Scientist: The target is the pyridoxamine 5'-phosphate oxidase putative domain-containing protein from Roseburia.

Target sequence: MALQKDIEKIEKLLEEKETISVISAVGKNENPISQVGRKLTMWGKGRIAYYEFLESLQMQKNLVYSIWFEKEVSLSLLGKNGEIYRVSAKPYQALIAGHRFEEAYINAQEEFGEETDLSTVWLLDVTAVEDDTYEAAREKEHPYLMHMDHIYRKETAYE

Starting minibinder: DDEDDDDIVYDPEELARHRERRSSDGPDSLEDLLEELRLIRLFARILKEDGIPKSEIKEPLKKKFNELKKKYPEFAEIIEEVFKVWIQ

Colleague: Every structure and outcome here is a computed prediction, and none is a measurement.

Scientist: The first step is F43Y with K64N. Binder Phe43 packs against target Val64, Trp68, Ala94 and Trp122, and binder Lys64 against Trp68. Is the variant worth synthesizing for tighter binding?

Colleague: No, it is predicted to bind far worse. Tyr43 reaches target Ile67 and hydrogen-bonds to the Ala94 backbone but leaves Trp122, while Asn64 only grazes Trp68. The pose shifts. The added hydroxyl may crowd the site, or asparagine may be too short to cover Trp68.

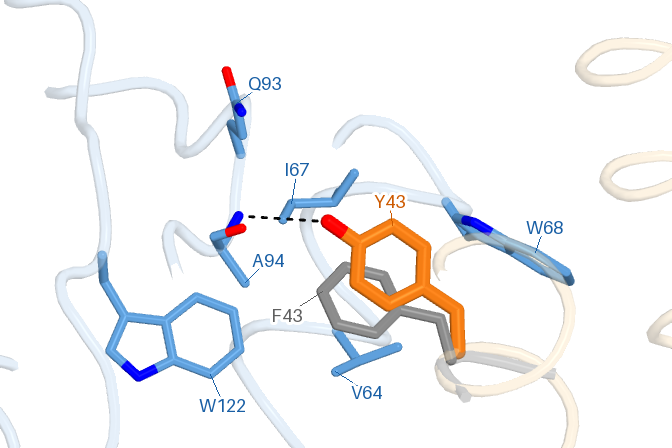
F43Y near target Val64, Trp68, Ala94 and Trp122, with the old side chain gray, the new one orange and target residues blue. In every panel, a dashed line is a polar contact in that particular model; the description keeps to bonds found in a majority of the models.

Scientist: What happens to affinity with E35D, F43H and L61G? Binder Glu35 has no steady contact, Phe43 sits as before, and Leu61 rests on target Trp68.

Colleague: Predicted affinity rises, and this becomes the parent sequence. In a shifted pose, Asp35 meets target Ala97, His43 packs on Val64 and Trp68 and hydrogen-bonds to the latter, and Gly61 hardly reaches Trp68. Binder Trp86 now touches Trp68 as Ala44 leaves it. A compact, polar ring may suit position 43, though the substitutions share the credit.

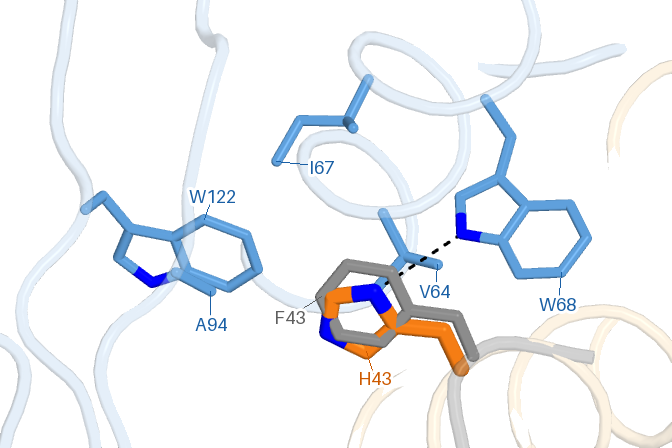
F43H among target Val64, Ile67, Trp68, Ala94 and Trp122.

Scientist: What are V9I and D50S likely to do? Binder Val9 has no lasting contact, while Asp50 hydrogen-bonds to target Gln58 and lies against Lys61.

Colleague: Likely nothing to predicted binding, so the parent sequence stays. Ile9 remains uninvolved, and the pose shifts, with Ser50 losing the hydrogen bond and just brushing Lys61. That suggests the Gln58 bond is dispensable.

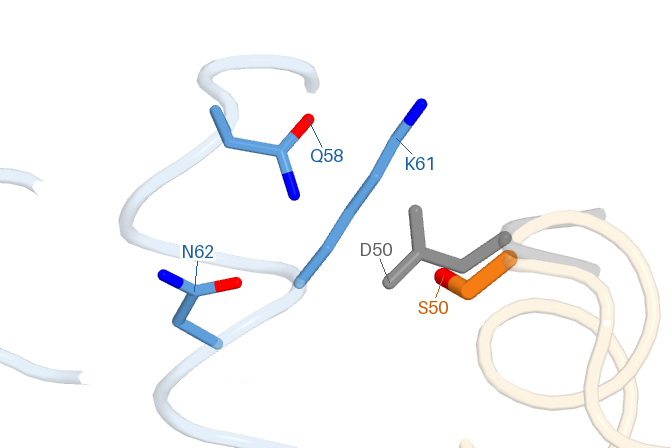
D50S beside target Gln58, Lys61 and Asn62.

Scientist: Is D7Q with Y10L worth making? Binder Asp7 and Tyr10 lie in the N-terminal loop, without steady target contacts.

Colleague: Probably not; predicted binding looks unchanged. Neither new side chain engages the target, which probably explains it.

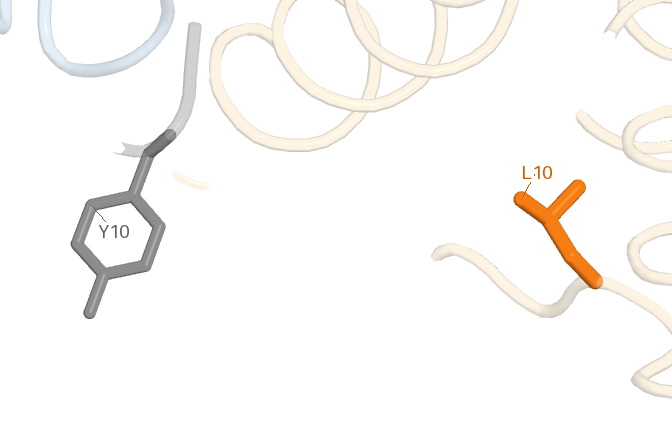
Y10L, with the old binder overlaid on the new pose and no target residue near enough to draw.

Scientist: How does affinity respond to R22Q and I57E? Binder Arg22 grazes target His99, and Ile57, in the third helix, packs against Trp68.

Colleague: Modelled affinity falls sharply. Gln22 has no steady contact. Glu57 forms a salt bridge with target Lys28, hydrogen-bonds to Trp68 and touches Phe69, but the binder shifts: its Leu39 leaves Ala94 and Ile96, and its Leu47 leaves Val64. A charge beside the aromatic rings may cost more in hydrophobic packing than the new polar contacts return.

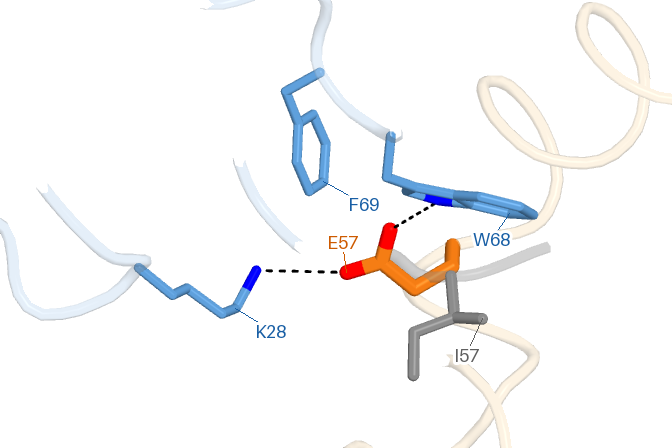
I57E with target Lys28, Trp68 and Phe69.

Scientist: What might I40V, I52V and I78V do? Binder Ile40 touches target Trp68, loop residue Ile52 touches Lys28, Tyr65 and Phe69, and Ile78 has no steady contact.

Colleague: Likely nothing, by the prediction. Val40 and Val52 keep the same partners and Val78 still has none, although the pose shifts and binder Trp86 leaves Trp68. Valine is branched and nonpolar like isoleucine, which seems sufficient here.

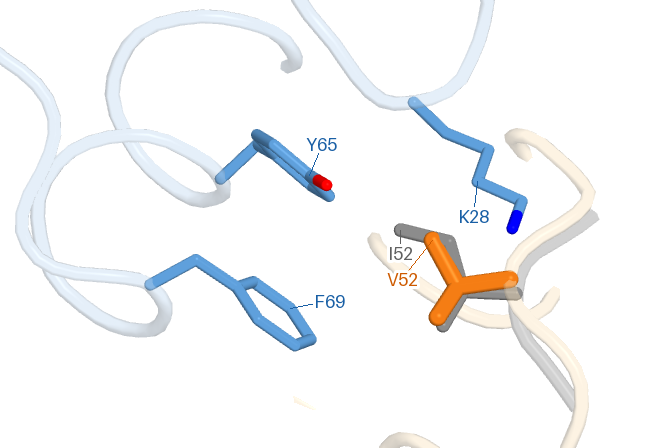
I52V next to target Lys28, Tyr65 and Phe69.

Scientist: Would D7P with Y10I be worth synthesizing? Again, binder Asp7 and Tyr10 hold no steady contact.

Colleague: Probably not; computed binding is about the same. Pro7 and Ile10 make no lasting contact either, so this loop appears tolerant even of a rigid proline.

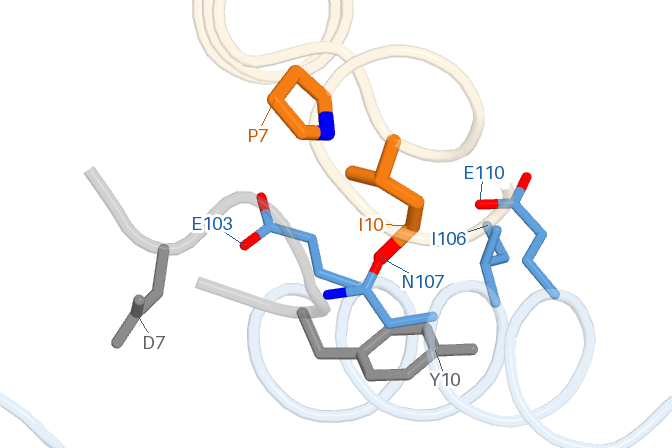
Y10I and D7P near target Glu103, Ile106, Asn107 and Glu110, with the old binder overlaid on the new pose.

Scientist: What happens with Y10F, E36F and D50E? Binder Tyr10 and Glu36 have no steady partners, and Asp50 meets target Gln58 and Lys61.

Colleague: Predicted affinity falls. Phe10 stays uninvolved, Phe36 packs on target Trp68, and Glu50 keeps its partners while adding a salt bridge to Lys61. However, the pose shifts, and binder Ile57 and Pro60 come off Trp68. The new contacts may pull the third helix away from that ring.

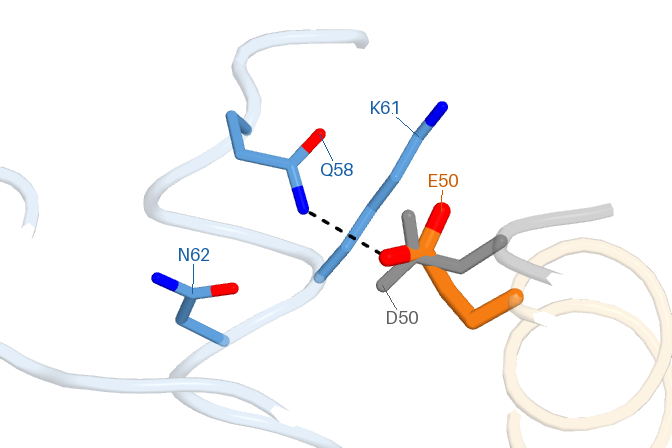
D50E beside target Gln58, Lys61 and Asn62.

Scientist: What are D28E and L39V likely to do? Binder Asp28 hardly reaches target His99, and Leu39 lies against Ala94 and Ile96. Both are in the second helix.

Colleague: Likely enhance binding, by the prediction, and this is the new parent sequence. Glu28 hydrogen-bonds to His99, while Val39 keeps Ile96 and releases Ala94. The pose shifts, and binder Asp50 loses its Gln58 bond. Glutamate's longer reach may help, or the smaller valine may let the helix settle.

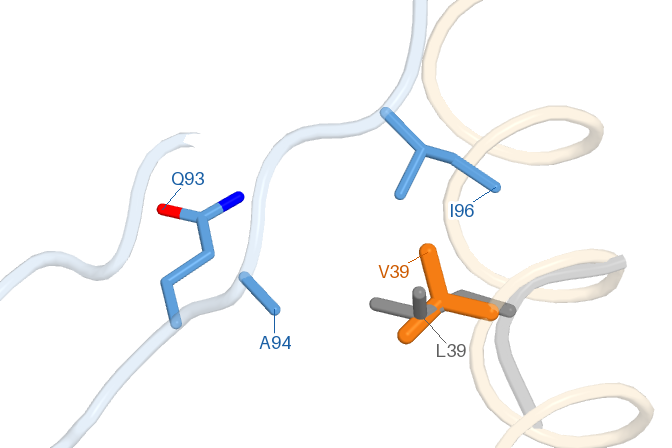
L39V near target Gln93, Ala94 and Ile96.

Scientist: Is V39Y with K71I worth making? Binder Val39 rests on target Ile96, and Lys71 brushes Gln93.

Colleague: No, it is expected to bind much worse. Tyr39 keeps Ile96 and hydrogen-bonds to the target's Ala97 backbone, and Ile71 has no steady contact. Binder His43 loses a contact with Trp122 that it has in the parent sequence. The large ring may disturb nearby packing, though K71I could contribute.

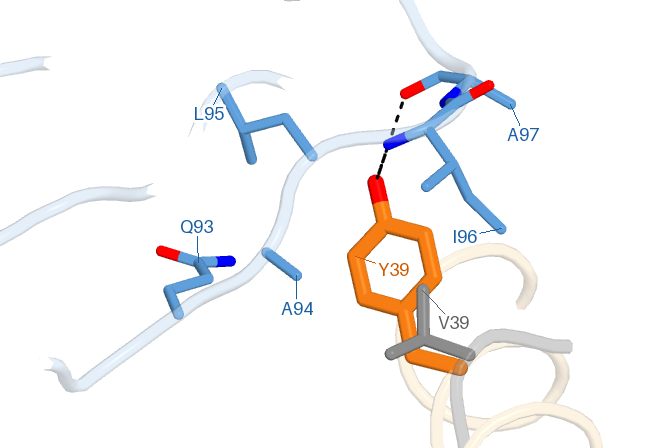
V39Y along target Gln93, Ala94, Leu95, Ile96 and Ala97.

Scientist: What happens to affinity with K63R and K64Q? Binder Lys63 forms a salt bridge with target Glu70, and Lys64 lies on Trp68.

Colleague: Predicted affinity holds steady, so the parent sequence stays. Arg63 keeps the bridge and adds hydrogen bonds to the backbone of target Ile67 and Trp68. Gln64 still covers Trp68, while binder Glu28 loses its His99 bond. Position 64 may need length more than charge.

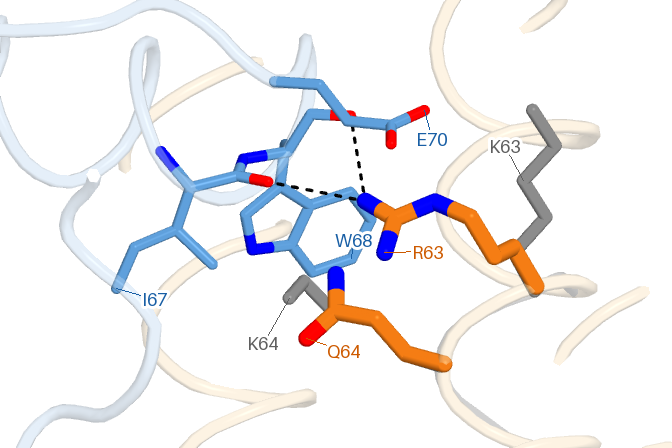
K63R and K64Q with target Ile67, Trp68 and Glu70.

Scientist: And the likely effect of D35V, I57W and K63H? Binder Asp35 touches target Ala97 and hydrogen-bonds to the Gly98 backbone, Ile57 packs on Trp68, and Lys63 pairs with Glu70.

Colleague: They are predicted to diminish binding. Val35 keeps Ala97, but its side chain cannot hydrogen-bond. Trp57 stays on Trp68, and the shorter, mostly neutral His63 loses Glu70. The lost polar contacts could be responsible, as could tryptophan's bulk in the shifted pose.

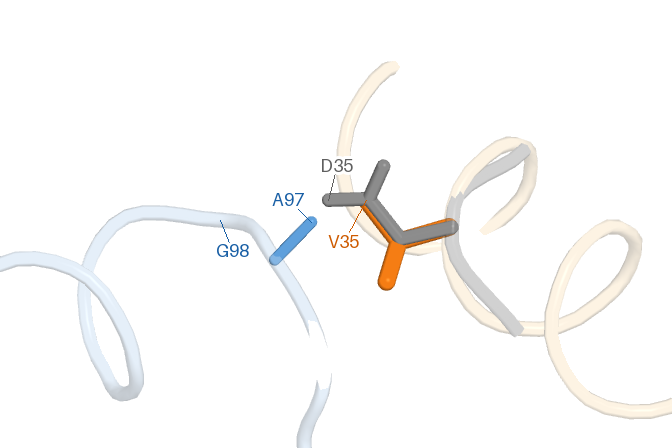
D35V beside target Ala97 and Gly98.

Scientist: Is the D35T, I46Y and K71S variant worth synthesizing? Binder Asp35 meets target Ala97 and Gly98, Ile46 packs against Lys61 and Val64, and Lys71 grazes Gln93.

Colleague: No, it probably binds worse, according to the prediction. Tyr46 keeps its partners and hydrogen-bonds to the target's Glu55 backbone, but Thr35 lacks the Gly98 bond and Ser71 has no steady contact. Binder Glu28 also loses its His99 bond, and His43 leaves Trp122. Both steps replacing Asp35 lose the Gly98 bond, hinting that it matters.

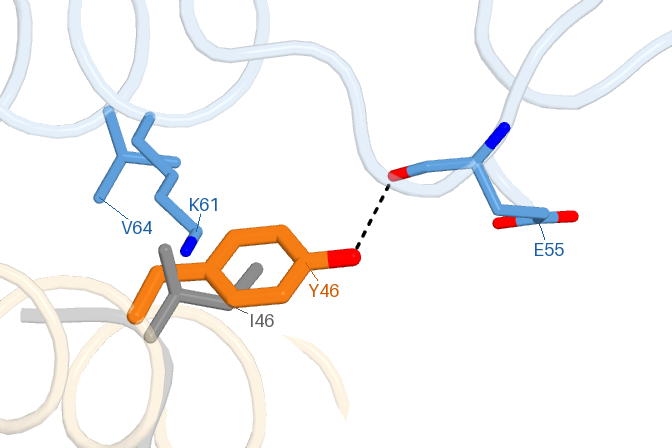
I46Y with target Glu55, Lys61 and Val64.

Scientist: What happens with I46Q, D50E and G61I? Binder Ile46 touches target Lys61 and Val64, Asp50 touches Lys61, and Gly61 scarcely meets Trp68.

Colleague: Computed affinity drops steeply. Gln46 and Glu50 keep their partners. Ile61 packs on Trp68, while binder Trp86 leaves that ring and Glu28 loses its His99 bond. Bulk at 61 may exclude Trp86, and polar glutamine may suit Val64 poorly, but these contacts don't fully explain so large a drop.

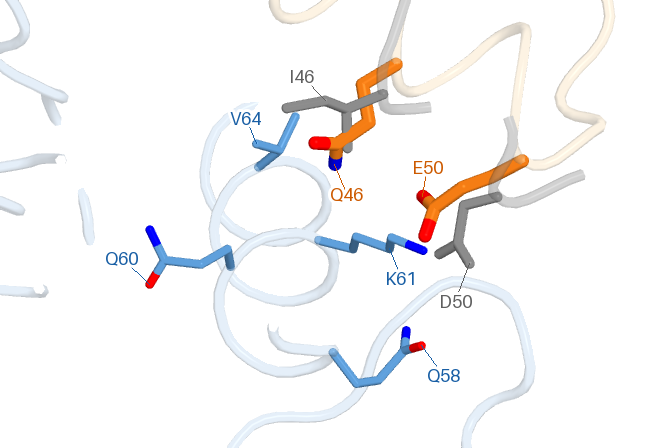
I46Q and D50E near target Gln58, Gln60, Lys61 and Val64.

Scientist: What are G51A, I52T and I57T likely to do? Binder Gly51 brushes target Lys28, Ile52 packs on Lys28, Tyr65 and Phe69, and Ile57 on Trp68.

Colleague: Likely diminish binding greatly, by the prediction. No reliable bound arrangement emerges, so the new contacts are unknown. Valine is tolerated at 52 and threonine has a similar shape, so polarity against the aromatic patch is a suspect. Losing glycine could also strain the loop.

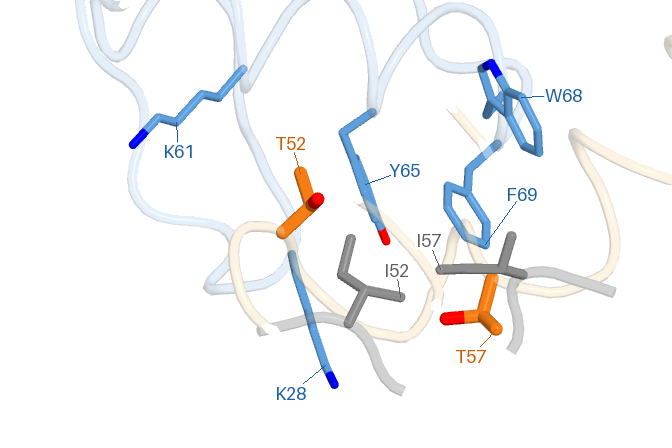
I52T and I57T overlaid on the earlier design's pose, near target Lys28, Tyr65, Trp68 and Phe69.

Scientist: Is D4S with D7Q worth making? Binder Asp4 and Asp7 have no steady target contact.

Colleague: Probably not; predicted binding looks unchanged. Ser4 and Gln7 have no partners either. Binder Glu28 loses its His99 bond with no evident cost, so that bond may be a modest contributor.

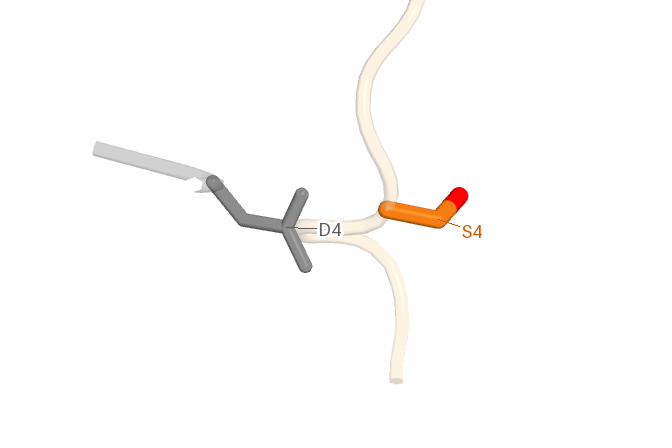
D4S, with the old binder overlaid on the new pose and no target residue within drawing range.

Scientist: Which design comes out best overall?

Colleague: The one carrying E35D, F43H and L61G, followed by D28E and L39V. It is predicted to bind far better than the start, with a confidently modelled interface.

Final sequence: DDEDDDDIVYDPEELARHRERRSSDGPESLEDLLDELRVIRLHARILKEDGIPKSEIKEPGKKKFNELKKKYPEFAEIIEEVFKVWIQ

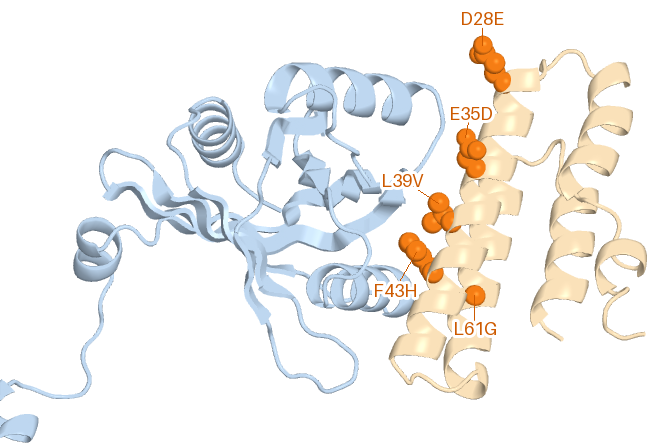
The final complex, with the target pale blue, the binder pale orange and side chains differing from the start as orange spheres.

Scientist: So what does this target want from a binder?

Colleague: The predictions favor covering its helical patch of Val64, Tyr65, Trp68 and Phe69. Binder Ile40, His43, Leu47, Ile57, Pro60, Lys64 and Trp86 surround Trp68, with Ile46 and Ile52 covering the neighbors. They favor moderately sized nonpolar side chains at binder positions 40, 46, 52 and 57, histidine at 43, a long side chain at 64 and glycine at 61.

Around that patch, they favor binder Val39 against target Ile96, Asp35 by the Gly98 backbone, lysine or arginine at 63 for Glu70, and perhaps Glu28 for His99. The binder's N-terminal loop seems to matter little.

They disfavor variants with tyrosine at binder positions 39, 43 or 46, polar residues at 52 or 57, or glutamate at 50, although each comes with other substitutions and none is isolated. An extra hydrogen bond or salt bridge seems a poor trade when it disturbs the existing packing.